Student: The target is acyl carrier protein from Streptomyces: MERQELVLIIEKALSEVLERPVSGLTEETALFDELQLTSLAVLGMLMSVEEATGISVDPEGLDIDDLRTLGSFADYVEAAIREEEIHKEEGTS

The starting binder is a nanobody, numbered sequentially: QVQLQESGGGLVQAGDSLRLSCAASGRTDRIGSMGWFRQAPGKEREFVAGIRWSDGNTHYADFVKGRFTISRDNVKNTVYLQMNSLKPEDTAVYYCAASVYPYPNLRESRVRYWGQGTQVTVSS

Backbone model:
Amino acid sequence: MERQELVLIIEKALSEVLERPVSGLTEETALFDELQLTSLAVLGMLMSVEEATGISVDPEGLDIDDLRTLGSFADYVEAAIREEEIHKEEGTS
Amino acid sequence: QVQLQESGGGLVQAGDSLRLSCAASGRTDRIGSMGWFRQAPGKEREFVAGIRWSDGNTHYADFVKGRFTISRDNVKNTVYLQMNSLKPEDTAVYYCAASVYPYPNLRESRVRYWGQGTQVTVSS
Repeated sequence: MERQELVLIIEKALSEVLERPVSGLTEETALFDELQLTSLAVLGMLMSVEEATGISVDPEGLDIDDLRTLGSFADYVEAAIREEEIHKEEGTS
Repeated sequence: QVQLQESGGGLVQAGDSLRLSCAASGRTDRIGSMGWFRQAPGKEREFVAGIRWSDGNTHYADFVKGRFTISRDNVKNTVYLQMNSLKPEDTAVYYCAASVYPYPNLRESRVRYWGQGTQVTVSS
């Protein structure tokens, strides 16, 4: 999955949970400070991203650093996808 | 599928310098960050320094206080820890660590691959 496609998925998820269009985002956009994302909305965003990407995310495994900015969350999702790929490769003979 | 090999440890005097190296081999294309942890006898393993692979961004534990510098060689898939002004309290086994996550402040729980460790002993 290309990074730009992932960013668009995240933007759509943010629009849905914030119940408004979001625009003008950059990778440095602060999710809590600039978009006022709430803890409840984080769960909604995760569900939307899981549906779009097919990964499984444990909310208790997330760190505040994962959620600081749009870019840090995109980094997290990319790494989670890669971890699932590695796990599948190591599980096949 | 990634192997990490540390080198450069040893016995030195307080005030001396050492340079640790960690060479990564295997499926290194999926490494997001690398760094160093250390474990002194009777203590929990603690983060020392890390570097994000994509851009070289670094993070250091507070106790480093500018004495250590992490760097990398992308061609050799190797990270280095330059340790200056060594103190007896720096005595520990130093472990190379690699994570798929691109955070230079590596978390132990997110470390995918560990080296075997290299002993650093600093005498007064």

All structures and binding changes here come from a model's predictions, not from measurements.

The first round is R112W/Y113R, in the binder's CDR3 loop. R112 forms salt bridges with target E83 and E90, while Y113 grazes target I86 and E90. If built, would this variant be expected to beat the starting design?

Tutor: Probably not; it falls short, and the model cannot place it reliably. Losing a positive charge between two glutamates may hurt, though the edits are not tested separately.

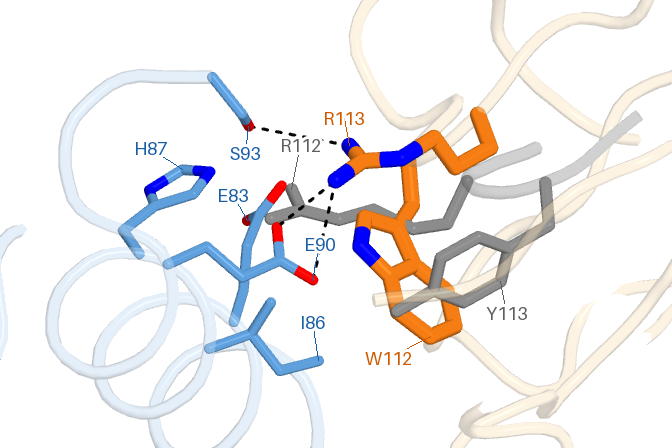
R112W/Y113R near target E83, I86 and E90, with old side chains gray, new ones orange and target residues blue. Here and below, any dashes link polar atoms that lie close in one sampled model; only those that persist from model to model count as bonds in the text.

Student: Binder P102 rests against target D75. Does P102Y/Y113M, which also replaces that lightly touching tyrosine, make predicted binding less effective?

Tutor: Yes, less effective, with no dependable placement. Proline restricts the backbone, so replacing it may loosen CDR3.

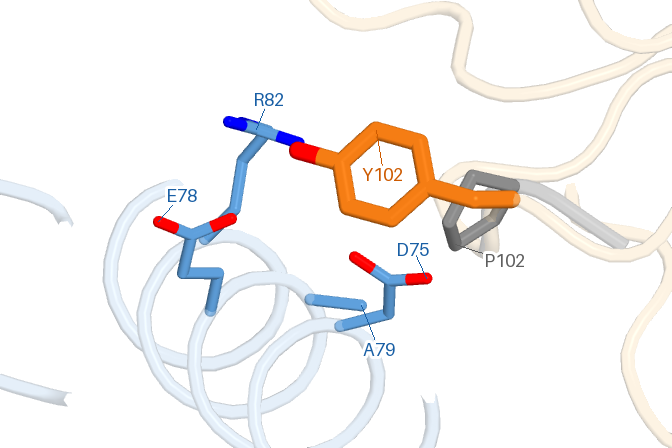
P102Y, laid onto the earlier pose, near target D75, E78 and A79.

Student: In R30Y/Y101F/Y113P, binder R30 touches target R82 and I86 and pairs with E89, while binder Y101 lies against target Y76 and A79. Is this predicted to be a stronger binder?

Tutor: No, a weaker one, and its contacts are uncertain. A lost salt bridge, a missing hydroxyl or a backbone strained by proline could each contribute.

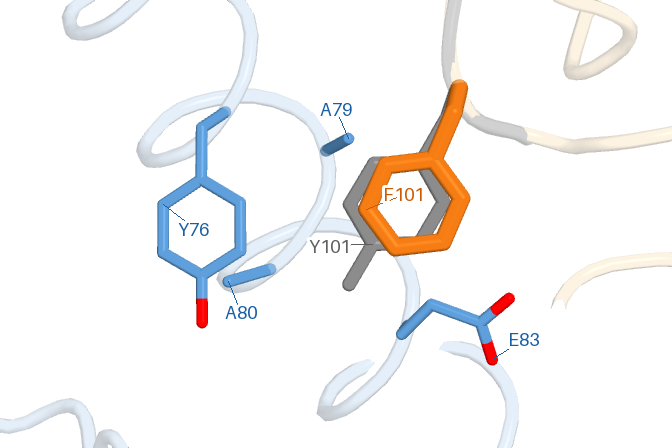
Y101F, laid onto the earlier pose, near target Y76, A79 and A80.

Student: D55N/Y101L changes that same Y101, plus D55 in CDR2, which has no stable target contact. Which is modelled to bind more tightly, this variant or the start?

Tutor: The start does. The variant finds no convincing position, so there are no contacts to explain the drop.

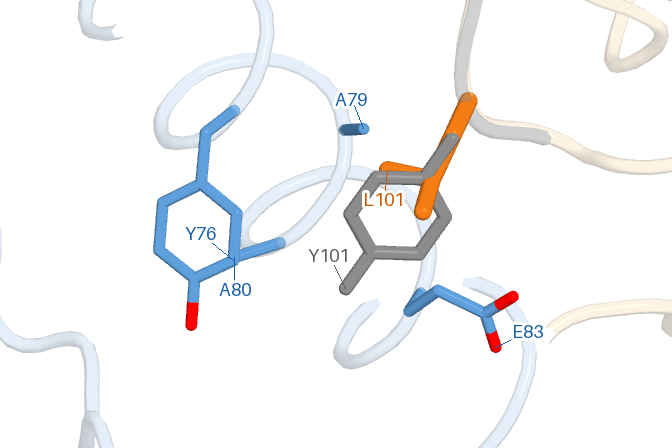
Y101L, laid onto the earlier pose, near target Y76, A79 and A80.

Student: R27H/N105M replaces binder R27, paired with target E89, and binder N105, which brushes target D65. Is predicted binding worse afterward?

Tutor: No, about the same. Neither new residue holds a contact, and binder R110 stops leaning on target Y76. The R27 salt bridge therefore seems dispensable. The start remains the working design.

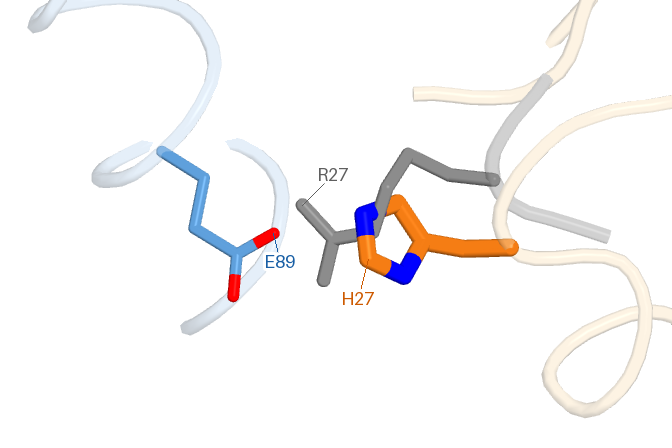
R27H beside target E89.

Student: Y101W/Y113R enlarges the ring against target Y76 and A79 and puts a positive charge near target E90. Would it be expected to hurt the binder's grip?

Tutor: Yes, it should weaken binding. No clear arrangement emerges; tryptophan may be too bulky against that helix, though Y113R could also be responsible.

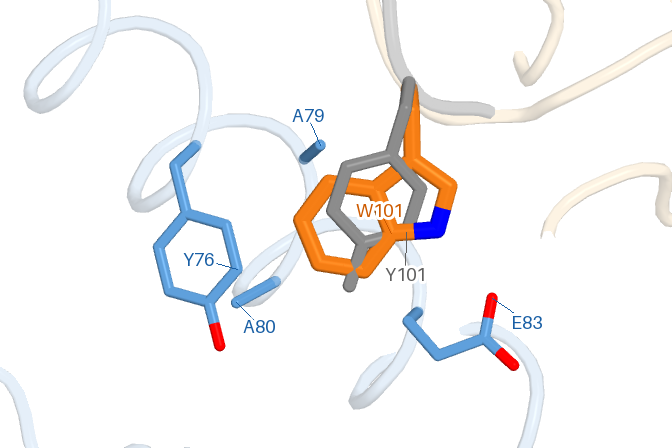
Y101W near target Y76, A79, A80 and E83.

Student: Next is P102T/Y103F/R110Q. Binder P102 touches target D75, and binder Y103 hydrogen-bonds to target D66 and the backbone of S72 and Y76. Binder R110 pairs with target D66 and contacts G61 and Y76. Assuming it were built, would it beat the working design?

Tutor: Probably not; it is predicted to fall short, with its position unresolved. Both the hydroxyl and the charge that engage target D66 disappear, a plausible cost.

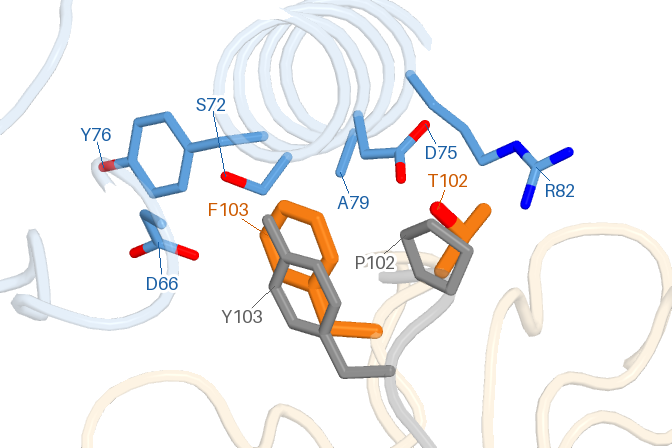
Y103F and P102T near target D66, S72, D75 and Y76.

Student: R27K/V100L/Y103W alters the binder's partners for target E89 and D66, plus V100, which sits against target A79, R82 and E83. Does it make the binder less effective in the model?

Tutor: Yes, less effective, and no trustworthy complex results. Lysine keeps the charge, so I suspect the larger CDR3 side chains more.

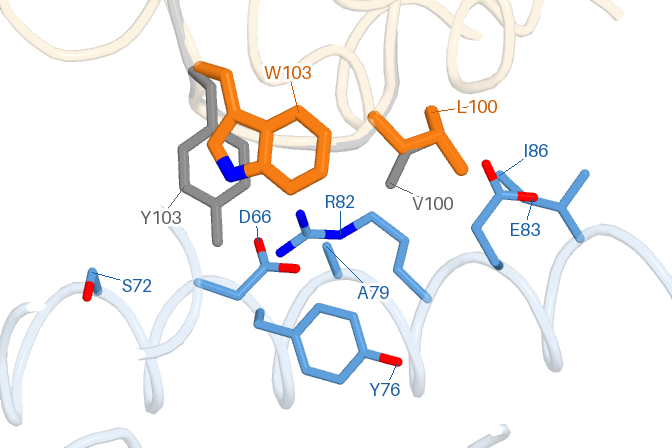
Y103W and V100L, laid onto the earlier pose, near target D66, Y76, A79 and E83.

Student: N105Y/R110N replaces the binder's light contact with target D65 and its salt bridge to target D66. Is the variant computed to be stronger?

Tutor: No, weaker, without a reliable placement. Asparagine is short and neutral, so it probably cannot stand in for R110.

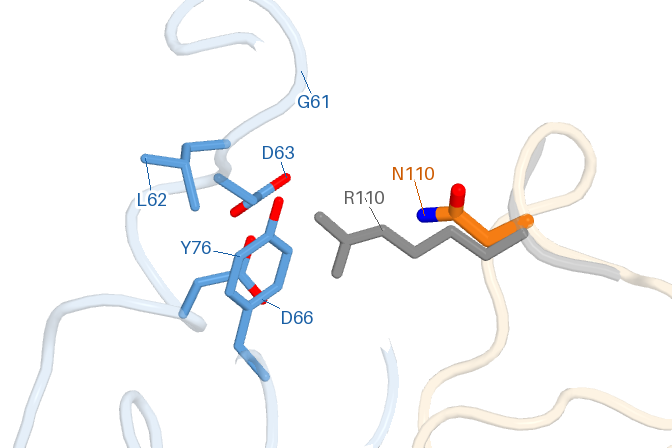
R110N, laid onto the earlier pose, near target G61, D66 and Y76.

Student: P102R/R112K changes the proline on target D75 and the arginine bridging target E83 and E90. Between this and the working design, which has the tighter predicted binding?

Tutor: The working design. The variant's contacts are unclear. Adding positive charge near an acidic surface apparently isn't enough; proline's shape or arginine's broad, hydrogen-bonding tip may matter more.

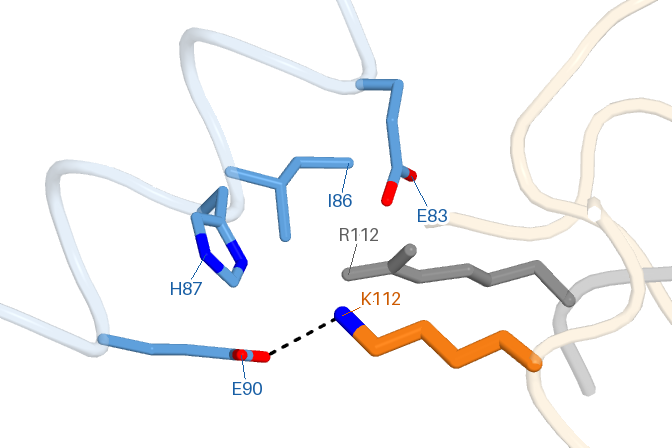
R112K near target E83, H87 and E90.

Student: V100Y/Y103E replaces the valine against the target's helix and the tyrosine bonded to target D66. Is the binder expected to be worse for it?

Tutor: Yes, worse, and the model settles on no clear fit. Glutamate could repel target D66, while tyrosine could crowd the helix.

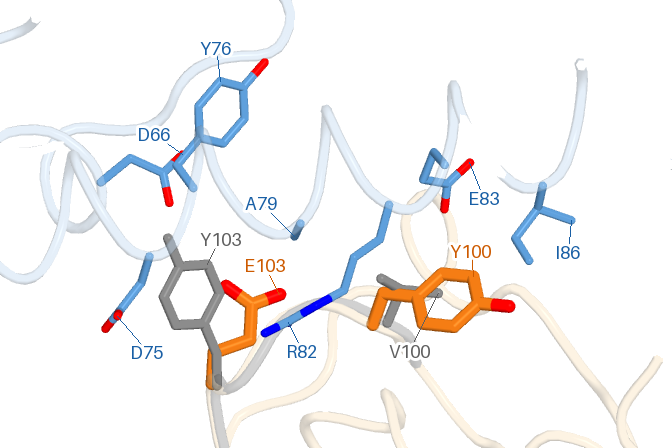
V100Y/Y103E near target D66, Y76, A79 and E83.

Student: In P104S/N105R, binder P104 has no lasting contact, and binder N105 only skims target D65. Would these edits hurt the predicted grip?

Tutor: No, they would improve it. Binder R105 forms a salt bridge with target D65, while S104 still has no steady partner. Arginine's reach and charge probably suit that aspartate, although freeing the backbone from proline may help too. This becomes the working design.

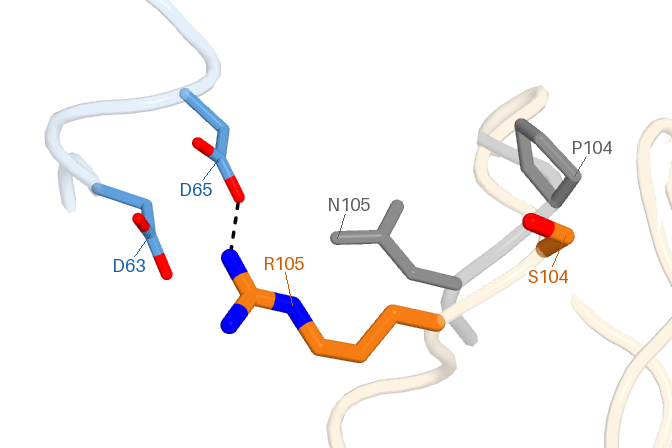
P104S/N105R near target D63 and D65.

Student: On that design comes N57R/Y101L/Y103S. Binder N57, in CDR2, has no regular partner. Binder Y101 lies against target Y76, A79 and E83, and binder Y103 bonds to target D66 and the S72 backbone. If built, would this be expected to beat the working design?

Tutor: Most likely, yes, and by a wide margin. The binder shifts on the target. Its R57 pairs with target D65, despite lying near the like charge of target R68. Its L101 nestles against target Y76, A79 and A80, and its S103 keeps a hydrogen bond to target D66. Elsewhere, binder R52 and R30 gain salt bridges to target D66 and E90 respectively, while binder R27 loses its bridge to target E89.

Smaller CDR3 side chains may let CDR2 reach the acidic patch. Y101L also appears in a losing pair earlier, so its value may depend on its companions. All three edits carry forward.

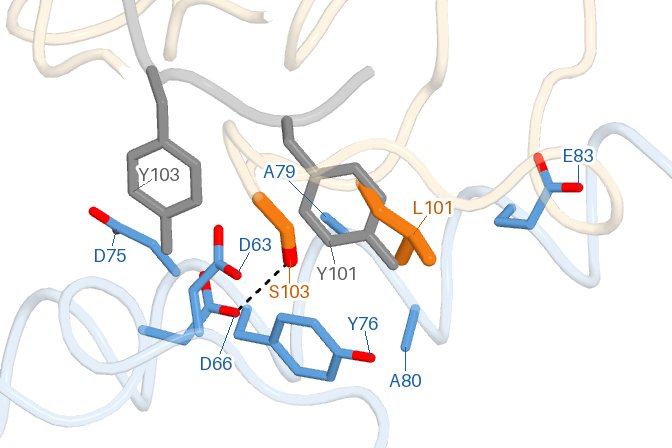
Y101L and Y103S near target D66, Y76, A79 and A80.

Student: Now R30W/D55N. Binder R30, in CDR1, touches target I86 and pairs with E89 and E90, and binder D55 now pairs with target R68. Do these edits render the binder less effective in the prediction?

Tutor: No, more effective. Binder W30 lies against target I86 and E90, and binder N55 hydrogen-bonds to target D65. Binder R57, L101 and S103 gain packing on target I64, E83 and L62 respectively, although binder R112 loses its bridge to target E83. A broad ring plausibly covers isoleucine well, and a neutral amide may sit more comfortably beside D65 than an acid does. Both edits join the working design.

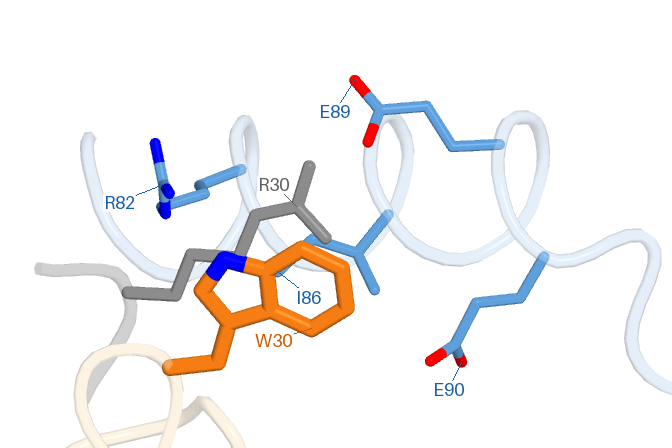
R30W near target I86, E89 and E90.

Student: Consider P102F/S104G/R105H. Binder P102 now rests on target Y76, and binder S104 hydrogen-bonds to target D63. Binder R105 runs along target G61, L62 and D63, bonding to the backbone of E60 and L62. Is this a stronger binder in the model?

Tutor: No, a far weaker one. Binder F102 touches target D75, Y76 and A79, but G104 hardly reaches target D63, and H105 holds nothing steadily. Extra contact with the helix seemingly cannot make up for releasing the target's loop.

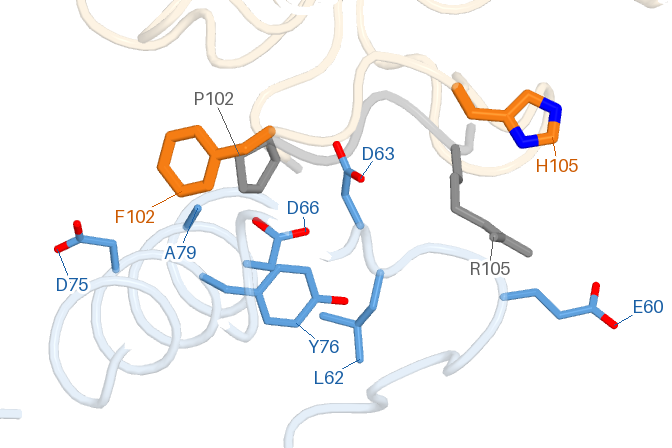
P102F and R105H near target E60, L62, D63 and Y76.

Student: R107Y/Y113G replaces binder R107, salt-bridged to target D58 and E60, and binder Y113, now packed against and hydrogen-bonded to target E90. Which is predicted to bind more tightly, the variant or the working design?

Tutor: The working design, by far. The variant cannot be placed with confidence. Tyrosine offers the two acids no countercharge, and glycine has no side chain for E90, so either loss could matter.

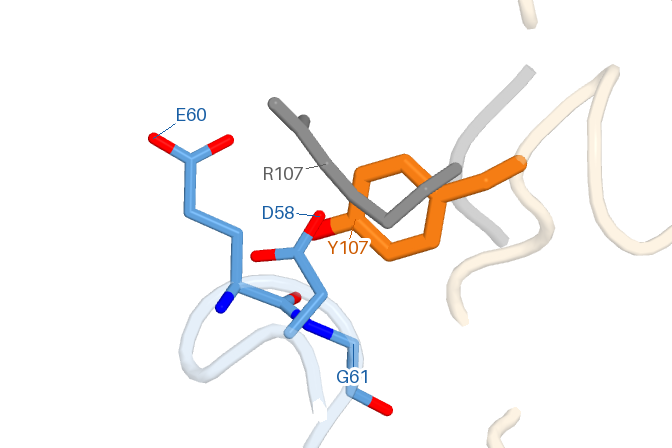
R107Y near target D58, E60 and G61.

Student: In W30Y/V100L/R105G, binder W30 covers target I86 and E90, binder V100 meets target E83 and I86, and binder R105 holds the target's loop. Is computed binding worse after these edits?

Tutor: Yes, much worse. Binder Y30 touches target R82 and I86, L100 keeps only target E83, and G105 makes just a backbone hydrogen bond to target D63. Removing R105 again accompanies a large drop, which suggests its hold on the loop matters, without isolating it.

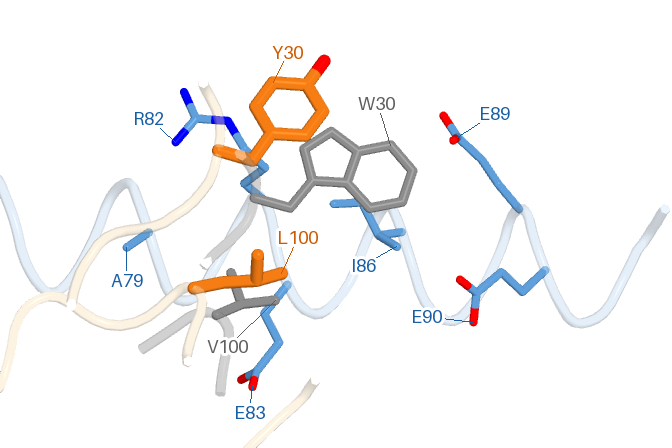
V100L and W30Y near target R82, E83, I86 and E90.

Student: W30Y/S103L/R110T changes that tryptophan too. Binder S103 bonds to the backbone of target G61 and D63 and touches L62. Binder R110 now bonds to the target's S56 backbone and pairs with E83. Would this be expected to hurt the grip?

Tutor: Yes, it should weaken it greatly, leaving no credible bound arrangement. Leucine lacks serine's hydroxyl, and threonine lacks arginine's reach and charge, so several polar links probably go together.

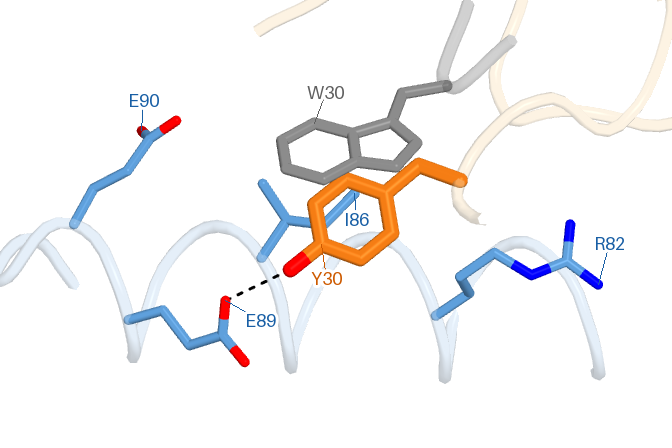
W30Y near target R82, I86 and E90.

Student: S103A/R112G trims that same serine and binder R112, which lies on target I86 and H87, hydrogen-bonds to H87 and pairs with E90. Assuming it were built, would it beat the working design?

Tutor: Probably not; it is predicted to fall far short, with no well-defined complex. The edits may loosen the hold on the target's loop and helix at once.

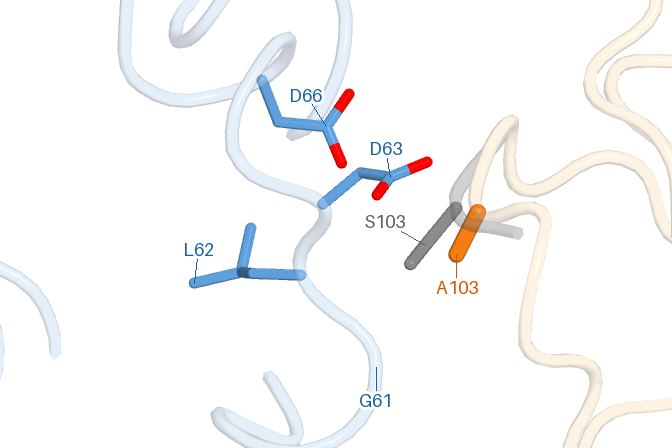
S103A near target G61, L62, D63 and D66.

Student: Which design comes out best overall?

Tutor: The one carrying R30W/D55N/N57R/Y101L/Y103S/P104S/N105R. It is predicted to bind far better than the start, with a confidently modelled interface.

Its sequence is: QVQLQESGGGLVQAGDSLRLSCAASGRTDWIGSMGWFRQAPGKEREFVAGIRWSNGRTHYADFVKGRFTISRDNVKNTVYLQMNSLKPEDTAVYYCAASVLPSSRLRESRVRYWGQGTQVTVSS

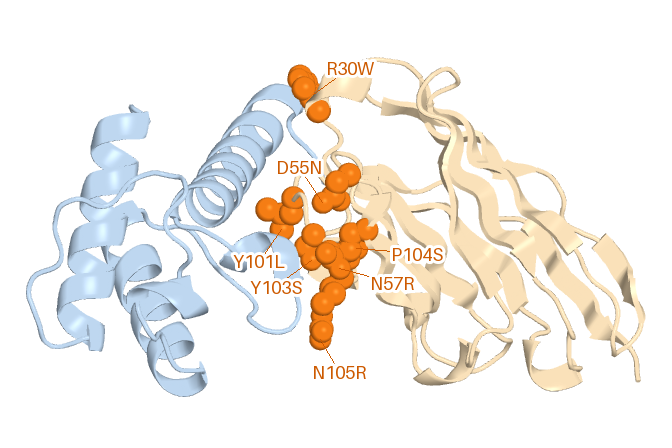
The whole final complex, with the target pale blue, the binder pale orange and side chains that differ from the start as orange spheres.

Student: What does this target want from a binder?

Tutor: The predictions favor arginines placed to meet its acids: binder R107 at target D58 and E60, R52 at target D63 and D66, R57 at target D65, R110 at target E83, and R112 at target E90. Along the target's loop from E60 to D63, they favor small hydrogen-bonding serines at binder positions 103 and 104 and a long arginine at 105. Nearby, neutral binder N55 suits target D65.

Against the target's helix from Y76 to I86, they favor compact nonpolar side chains: binder V100, L101 and P102. Farther along, the rings of binder W30 and Y113 meet target E90, with W30 also covering I86.

They disfavor adding bulk at binder positions 100 to 103, stripping hydrogen-bonding groups that face the loop, and replacing the CDR3 arginines. Every round combines edits, so these preferences are firmer for the combinations than for any single residue.